The target is an antibiotic biosynthesis monooxygenase from Rhodobacterales.

Target sequence: MQLLIQNTTNDPEAWKNVFETDREAQAAAGLSLLQMWHAEGDPNAIWLLFEVSDRDRAQAWVDSPQSALHATRAGIIDSAVHFLQIA

Starting nanobody, numbered sequentially along the chain: EVQLVESGGGLVQPGGSLRLSCAASGRTDRIYFMAWYRQAPGKGRELVAGIDSGGSTLYADSVKGRFTISRDNAKNTLYLQMNSLRPEDTAVYYCVAATKEIDPFNPGNSRRRYYWGQGTLVTVSS

Predicted complex (target, then binder):
């Protein structure tokens, strides 16, 4: 099980700082970062791929007020969330 | 497609009270979380309080017991009651709303958007 997230931030430096402090919360939600990109030529459009060890904890985290607070501190204005299975 | 307008800021003496309001308009039916942030001069934004659609609240440690967040769903209005105000509470206070749109065919998939008001100034000074 994997989680693909696309974030749009209006402050990529804030995003980087918040992301570095999020590691404990990610681990507690069963999320392990596999890859991080930004869109070609656009540091505001960030893509994240996570391995998901616990589908229910991952869902609880993405729906939680705490993840919304992390997103707002990171300057995120738009976020798309996709849970994925290997085809 | 959500607009947020804060009001109720002003000048107050230490120990005083203020009630902030945030009127939400537009597509408010998809709001799942609202919060107050504040930003003091020369500092970063910090969380003050949040409330989810089920009414569960959370507070920064610095304001617990003094501030109360609440929401009037009929008026689409978020409130912050601030009691026992201190000079360190001086800041611009911002209302934030988070919306979530779930794909009805794939409920694990969603789109989240975050909206900010323009802020209202609170000054606590003797």
């Amino acid at each position: 099980m994997q989680l693909l997230i696309q974030n749009t931030t209006n402050d990529p430096e804030a995003w980087k700082n918040v992301f570095e402090t999020d590691r404990e919360a990610q681990a507690a939600a069963g999320l392990s970062l596999l890859q991080m990109w930004h869109a070609e030529g656009d540091p505001n459009a960030i893509w994240l791929l996570f391995e998901v060890s616990d589908r229910d904890r991952a869902q609880a985290w993405v729906d939680s007020p705490q993840s919304a607070l992390h997103a707002t501190r990171a300057g995120i204005i738009d976020s798309a969330v996709h849970f994925l299975q290997i085809a | 497609e959500v607009q947020l307008v804060e009001s109720g800021g002003g000048l107050v003496q230490p120990g005083g009270s203020l009630r902030l309001s945030c009127a939400a308009s537009g597509r408010t039916d998809r709001i799942y979380f609202m919060a107050w942030y504040r930003q003091a001069p020369g500092k970063g934004r910090e969380l003050v309080a949040g409330i989810d659609s089920g009414g569960s609240t959370l507070y920064a440690d610095s304001v617990k017991g003094r501030f109360t967040i609440s929401r009037d769903n009929a008026k689409n209005t978020l409130y912050l009651q601030m009691n026992s105000l201190r000079p360190e509470d001086t800041a611009v206070y911002y209302c934030v709303a988070a919306t979530k749109e779930i794909d009805p065919f794939n409920p694990g998939n969603s789109r989240r958007r975050y909206y900010w008001g323009q802020g209202t100034l609170v000054t606590v000074s003797s």

All structures and binding effects here come from computation, not from measurement.

Q: Binder Lys100 forms a salt bridge with target Asp63, and binder Ser110 pairs backbone to backbone with target Val81. What do Lys100Glu and Ser110Asp do?

A: The variant is predicted to bind far worse, so the starting design remains the running best. The backbone pairing survives, but both new carboxylates lie near target Asp63, probably turning attraction into repulsion.

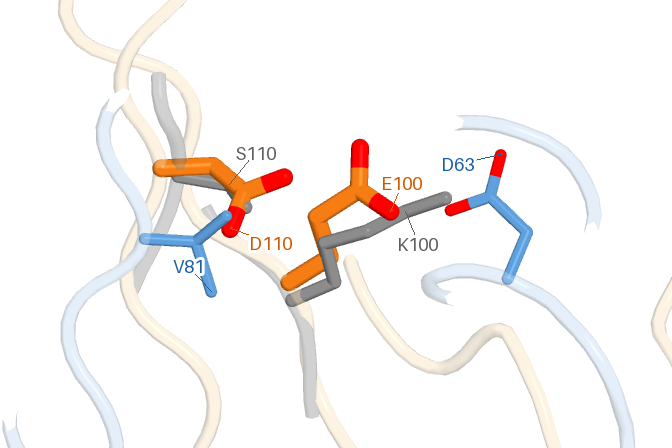
Ser110Asp and Lys100Glu beside target Asp63 and Val81, with old side chains gray, new ones orange and target residues blue. The close-ups each come from a single predicted structure, whose polar contacts are dashed; some don't hold up in repeat predictions, and the text doesn't count them.

Q: In the binder, CDR1 Tyr32 grazes target Asp63 and Ala68, while CDR2 Leu58 rests on target Leu69. How do Tyr32Phe and Leu58Trp fare?

A: The modelled interface improves, and both substitutions enter the running best. Phe32 settles against target Ala68, and Trp58 spans target Pro65 and Leu69. Better coverage of this nonpolar helix face is a plausible reason, though neither substitution is tested alone.

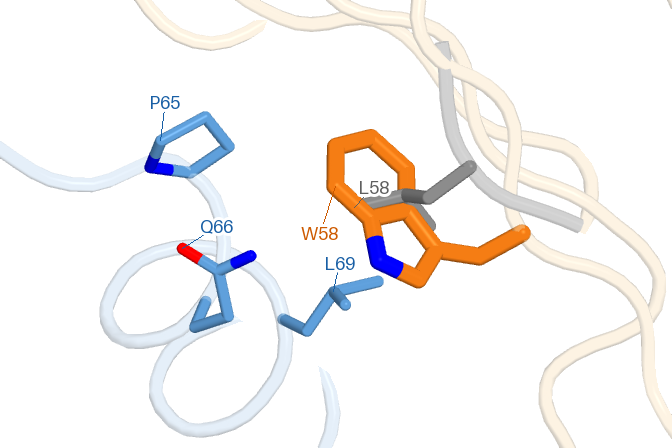
Leu58Trp with target Pro65, Gln66 and Leu69.

Q: Arg111 and Arg113, in the binder's CDR3, each form a salt bridge with target Asp78, and the former also touches target Ala80. What follows from Arg111Lys and Arg113Lys?

A: The predicted effect is negative, and both arginines stay. Lys113 keeps its salt bridge, but Lys111 retains only the contact with target Ala80. Despite its equal charge, the shorter lysine may reach the carboxylate less easily here.

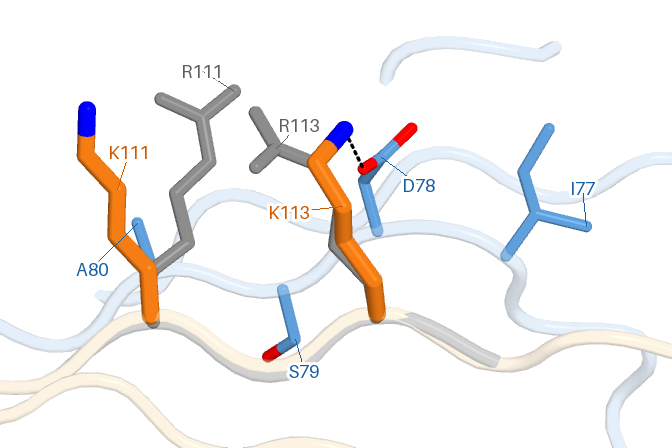
Arg111Lys and Arg113Lys along target residues Ile77 to Ala80.

Q: What if Arg111Lys is paired with Lys100His, changing the binder's salt-bridge partners for target Asp78 and Asp63 respectively?

A: This pair is predicted to be strongly deleterious and is dropped. Both bridges disappear, and His100, short and mostly uncharged, finds no lasting contact. Losing two attractions with nothing in return likely explains the cost.

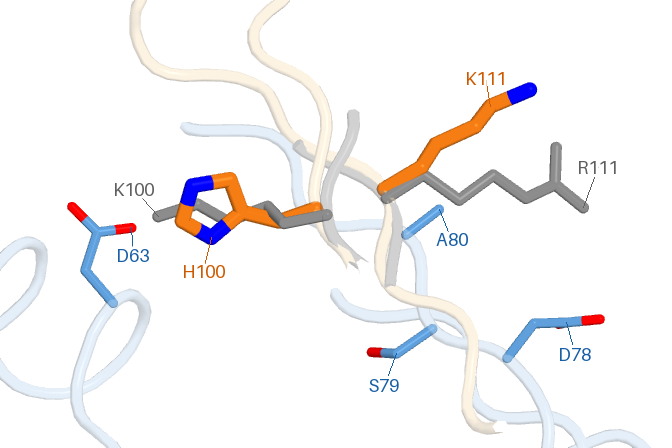
Arg111Lys and Lys100His near target Asp63, Asp78 and Ala80.

Q: Binder Phe32 touches target Ala68, binder Trp58 covers target Pro65 and Leu69, and binder Glu101 has no stable contact. Binder Asn109 lies against target Val81 and His82 and hydrogen-bonds to the Phe83 backbone. What comes of Phe32Pro, Trp58Leu, Glu101Asp and Asn109Ser?

A: The modelled interface deteriorates sharply, so none is kept. Pro32 and Asp101 have no steady partner, Leu58 reaches only target Leu69, and Ser109 hydrogen-bonds to target His82. Stripping aromatic cover from the helix may contribute, as may proline's constraint on CDR1.

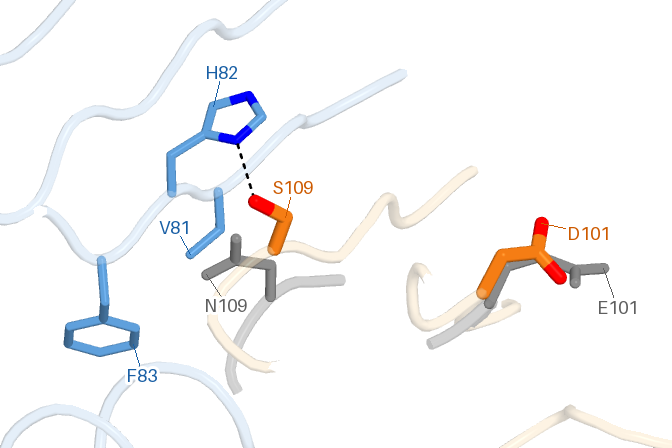
Asn109Ser and Glu101Asp, shown with target Val81, His82 and Phe83.

Q: The backbone of binder Gly108 hydrogen-bonds to target Gln59. Binder Arg112 bonds to target Ser67 and the backbone of Val62, Asp63 and Ser64, while pairing backbones with target Ser79. How do Gly108Phe and Arg112Lys perform?

A: They are predicted to be highly damaging and are discarded. Phe108 pairs backbones with target Phe83, while Lys112 keeps only target Val62 and Ser79 as partners. Lysine probably cannot reproduce arginine's spread of hydrogen bonds, and replacing glycine may also strain the loop.

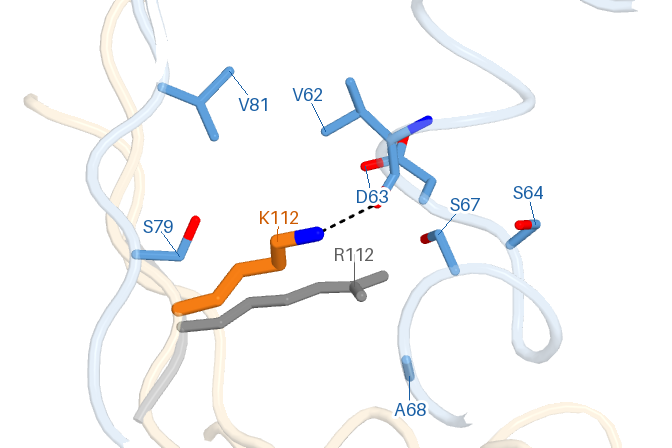
Arg112Lys among target Val62, Asp63, Ser64, Ser67 and Ser79.

Q: Binder Asp52 touches target Pro65, binder Gly108 bonds to target Gln59, and binder Asn109 meets target Val81 through Phe83. What is the effect of Asp52Glu, Gly108Ala and Asn109Val?

A: Predicted binding is much worse, and the running best stands. Glu52 still touches target Pro65 and Ala108 pairs with target Phe83, but Val109 contacts only target His82. Binder Tyr37 and Trp58 also lose target Arg73 and Leu69 respectively, suggesting a poorer seat on the helix.

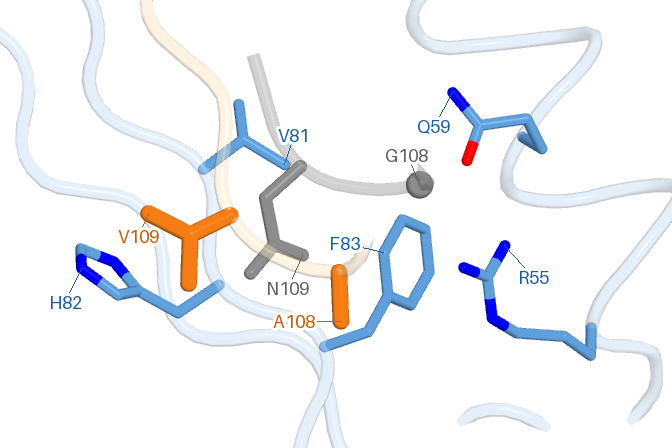
Gly108Ala and Asn109Val with target Gln59, Val81, His82 and Phe83.

Q: Binder Ser110 pairs with the backbone of target Val81, and binder Arg111 engages target Asp78 and Ala80. What happens with Ser110Tyr and Arg111Tyr?

A: The predicted effect is strongly negative, so neither is adopted. Tyr110 lies against target Val62 and Val81, while Tyr111 covers target Asp78 through Ala80, exchanging the salt bridge for a hydrogen bond. Contacts with target Gln59, Pro65 and Thr72 are lost elsewhere, so the added bulk may displace the binder.

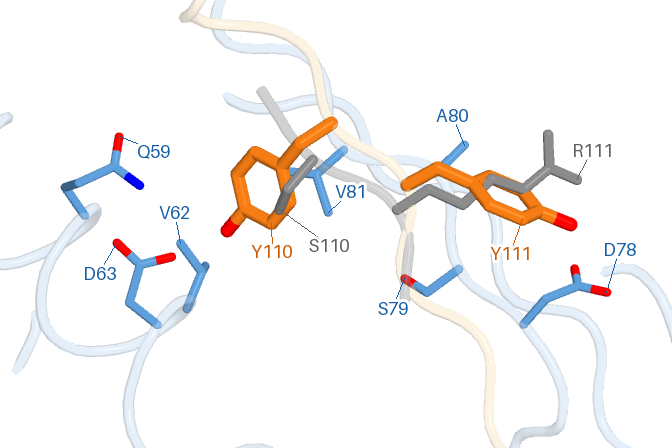
Ser110Tyr and Arg111Tyr beside target Val62, Asp78, Ala80 and Val81.

Q: Consider Asp52Val and Arg111Thr, at binder positions that touch target Pro65 and bridge to target Asp78 respectively. How does this variant compare?

A: It is predicted to bind far worse and is set aside. Val52 keeps target Pro65, and Thr111 keeps target Ala80 but loses the bridge. Binder Arg112 also loses its bonds to the backbone of target Asp63 and Ser64, and these polar losses may add up.

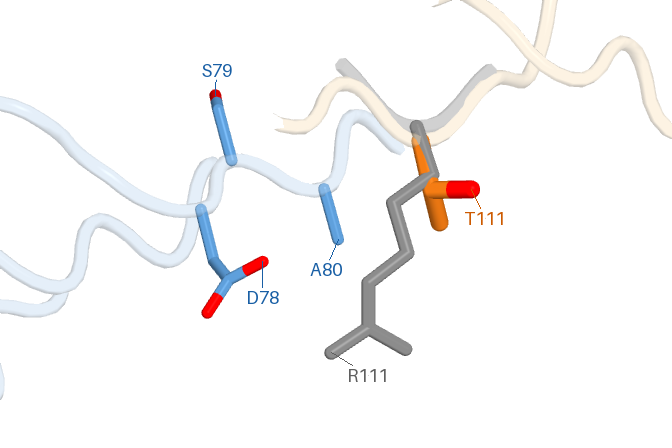
Arg111Thr with target Asp78, Ser79 and Ala80.

Q: Binder Ser110, Arg112 and Tyr114 pair backbones with target Val81, Ser79 and Ile77, and binder Arg113 bridges to target Asp78. The side chains at 112 and 114 also reach the target's helical region. What do Ser110Asp, Arg112Asn, Arg113Asp and Tyr114Trp do?

A: The set is predicted to be severely deleterious and is not retained. No reliable bound arrangement emerges, so new contacts cannot be assigned. Removing two positive charges and adding two negative ones near target Asp63 and Asp78 is a possible cause.

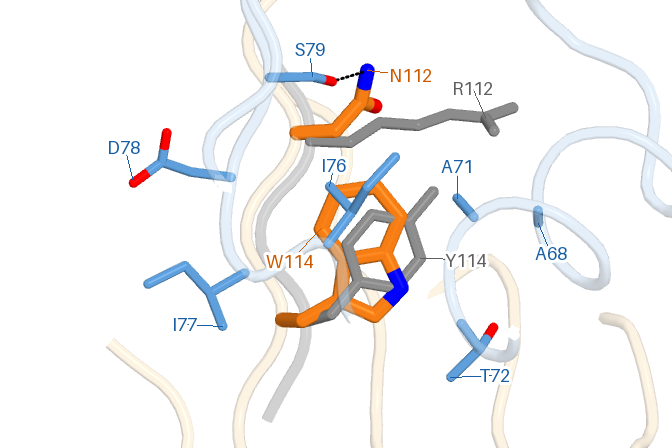
Tyr114Trp and Arg112Asn, shown with target Ala68, Thr72, Ile77 and Ser79.

Q: Binder Val96 touches target Thr72, while binder Tyr114 nestles among target Ala68, Ala71, Thr72, Ile76 and Ile77. What results from Val96Pro and Tyr114Ala?

A: The modelled interface deteriorates greatly, leaving the running best unchanged. Pro96 makes no lasting contact, and Ala114 holds only its backbone bond to target Ile77. Alanine is probably too small for this nonpolar patch, and proline may distort the binder's strand.

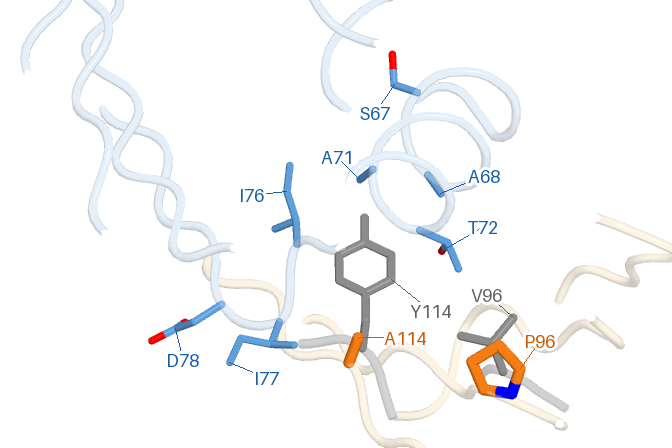
Tyr114Ala and Val96Pro near target Ala71, Thr72, Ile76 and Ile77.

Q: Binder Tyr114 occupies that same patch, binder Asp52 touches target Pro65, binder Asn109 meets target Val81 through Phe83, and binder Ser56 has no stable partner. How do Asp52Gly, Ser56Thr, Asn109Ser and Tyr114Ile fare?

A: Together they are predicted to be beneficial, and all four join the running best. Ile114 keeps the backbone bond and the whole patch except target Ala68, so an aromatic ring seems unnecessary. Ser109 hydrogen-bonds to target His82, and Thr56 remains unengaged. Gly52 only brushes target Pro65, but binder Phe32 and Phe33 now lie against it, perhaps because removing the aspartate makes room. No single substitution can be credited.

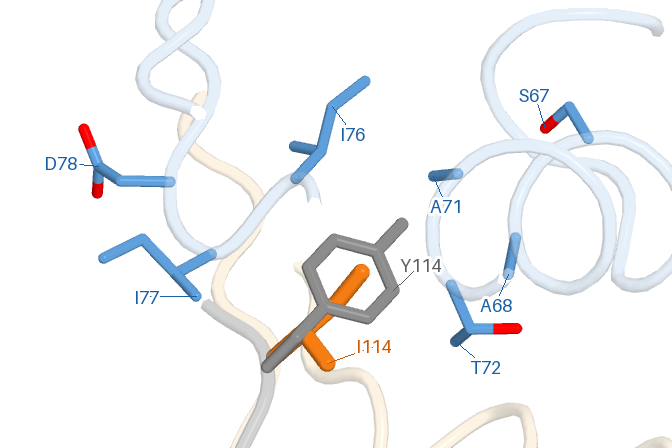
Tyr114Ile with target Ala68, Ala71, Thr72, Ile76 and Ile77.

Q: Binder Lys100 and Arg113 form salt bridges with target Asp63 and Asp78, and binder Arg112 hydrogen-bonds to target Val62, Ser67 and Ser79. What follows from Lys100Tyr, Arg112Ile and Arg113Ser?

A: The variant is predicted to bind better and becomes the running best. Tyr100 hydrogen-bonds to target Gln59 and lies over Val62 and Asp63. Ile112 also touches target Val62 while keeping its backbone pairing, and Ser113 hydrogen-bonds to target Asp78. Nonpolar burial and new hydrogen bonds apparently outweigh the two lost salt bridges.

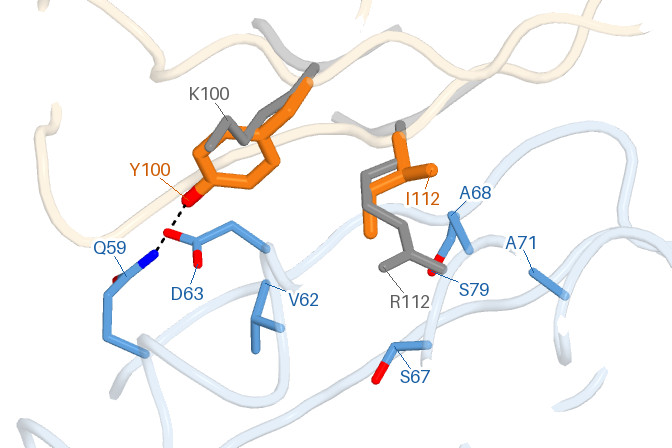
Arg112Ile and Lys100Tyr among target Gln59, Val62, Asp63 and Ser79.

Q: Binder Ala98 scarcely reaches target Ala68, and binder Ser113 bonds to target Asp78. What do Ala98Gln and Ser113Thr bring?

A: They are predicted to be very damaging and are left behind. Thr113 preserves the bond, and Gln98 presses on target Ala68 and bonds to its backbone. However, binder Phe32 and Trp58 both lose target Pro65, suggesting that the longer glutamine pushes the helix away from them.

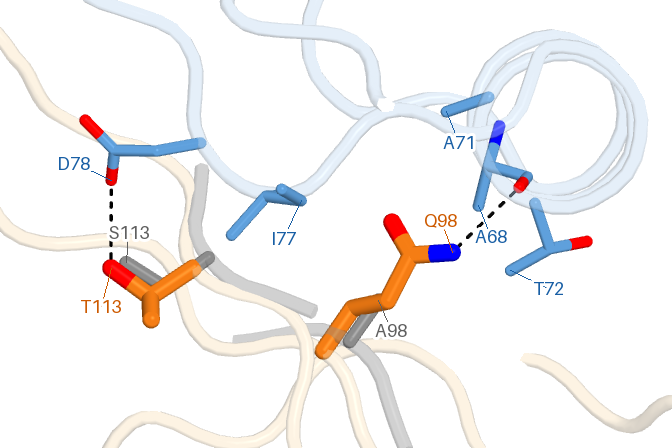
Ala98Gln and Ser113Thr beside target Ala68, Thr72 and Asp78.

Q: Binder Phe32 covers target Asp63, Ser64, Pro65 and Ala68, while binder Ile112 touches target Val62 and pairs with Ser79. How do Phe32Tyr and Ile112Val compare?

A: The pair is predicted to be neutral, so the running best is retained. Tyr32 makes the same contacts, and Val112 keeps the backbone pairing but no longer reaches target Val62. Both substitutions largely preserve shape, which may explain the tolerance.

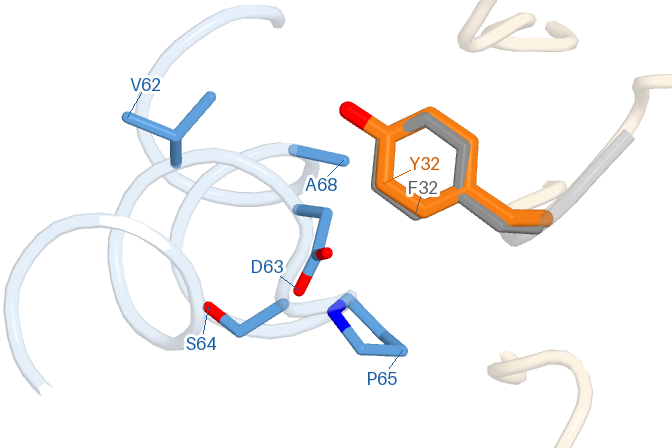
Phe32Tyr with target Asp63, Ser64, Pro65 and Ala68.

Q: Binder Gly108 now pairs backbones with target Phe83, binder Ser109 bonds to target His82, and binder Ile112 touches target Val62. What comes of Gly108Arg, Ser109Pro and Ile112Leu?

A: A large negative effect is predicted, and none is carried forward. Arg108 bridges to target Asp56 but approaches the target's positive Arg55. Pro109 meets target Gln59 and Asp63, and Leu112 leans on target Ser79 instead of Val62. With the bonds to target His82 and Phe83 gone, the loop appears to peel off the strand.

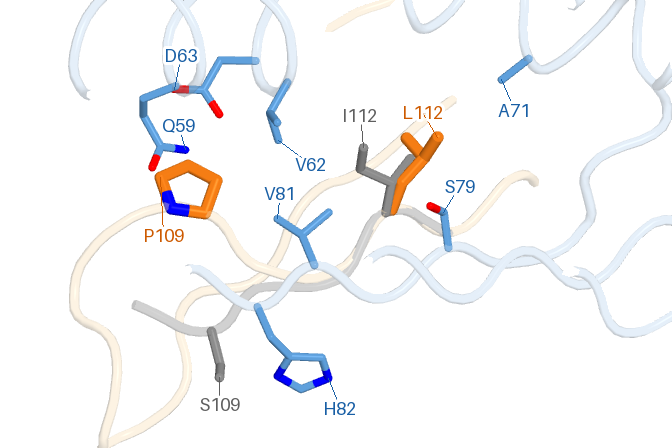
Ile112Leu and Ser109Pro near target Gln59, Val62, Asp63, Ser79 and His82.

Q: Binder Tyr100 contacts target Gln59, Val62 and Asp63. Binder Ile112, Ser113 and Ile114 meet target Val62, Asp78 and the patch around Ile76 respectively. What happens with Tyr100Met, Ile112Tyr, Ser113Asn and Ile114Val?

A: This variant is predicted to bind worse and is dropped. Tyr112 gains target Ala68, Ala71 and Ile76, but Val114 gives up the latter two. Met100 keeps only target Val62, and Asn113 loses the bond to target Asp78. Gains at one position probably fail to repay losses at three.

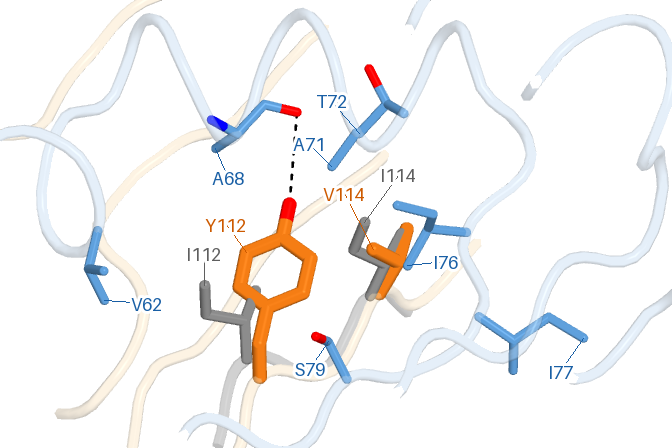
Ile112Tyr and Ile114Val with target Val62, Ala68, Ala71, Thr72 and Ile76.

Q: Binder Ser53 grazes target Pro65, and binder Arg111 lies against target Asp78 in a salt bridge. What is the effect of Ser53Phe and Arg111Tyr?

A: They are predicted to be tolerated without gain, so the running best stands. Phe53 finds no steady partner, and Tyr111 rests on target Ala80. The salt bridge seems dispensable in this setting, hinting that Ser110Tyr caused the earlier tyrosine pair's decline, although the backgrounds differ. The contacts do not clearly explain why its loss costs so little.

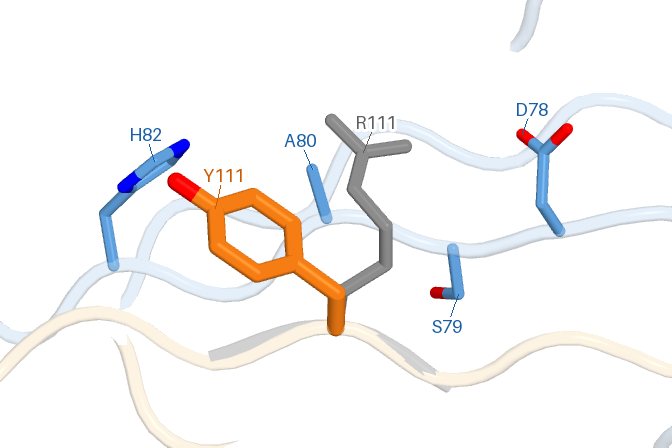
Arg111Tyr beside target Asp78, Ser79, Ala80 and His82.

The overall best design carries Tyr32Phe, Asp52Gly, Ser56Thr, Leu58Trp, Lys100Tyr, Asn109Ser, Arg112Ile, Arg113Ser and Tyr114Ile. It is predicted to bind far better than the start, with a confidently modelled interface.

Final sequence: EVQLVESGGGLVQPGGSLRLSCAASGRTDRIFFMAWYRQAPGKGRELVAGIGSGGTTWYADSVKGRFTISRDNAKNTLYLQMNSLRPEDTAVYYCVAATYEIDPFNPGSSRISIYWGQGTLVTVSS

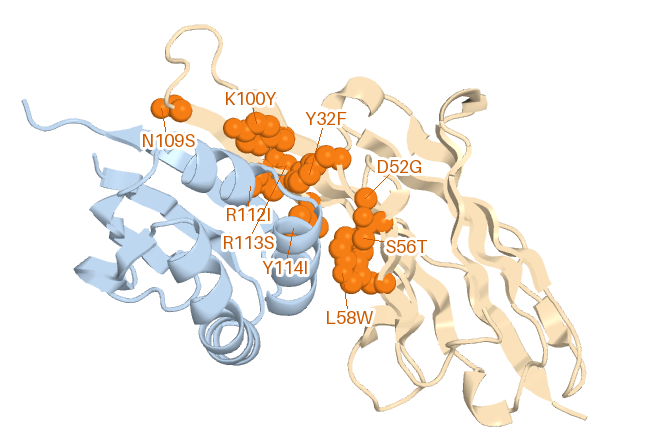
The whole final complex, with the target pale blue, the binder pale orange and side chains that differ from the start as orange spheres.

The predictions favor a binder that pairs with the target's strand while covering the neighbouring helical surface. The backbones of binder positions 108, 110, 112 and 114 bond to target Phe83, Val81, Ser79 and Ile77. The favored combination has small residues at 108 to 110, branched nonpolar side chains at 112 and 114, and partners for target Asp78 at 111 and 113, though tyrosine can be tolerated at 111. Aromatic binder residues at 32, 33 and 58 cover target Pro65, Ala68 and Leu69, supported by framework Tyr37 and Leu47, while binder Tyr100 spans target Gln59, Val62 and Asp63.

Because substitutions come in groups, individual preferences remain inferences. The predictions disfavor acidic side chains at binder 100 and 110, near target Asp63, and salt bridges given up with nothing in return. They also argue against bulk at binder 98, 108 or 110, proline at 32, 96 or 109, and a side chain as small as alanine at 114.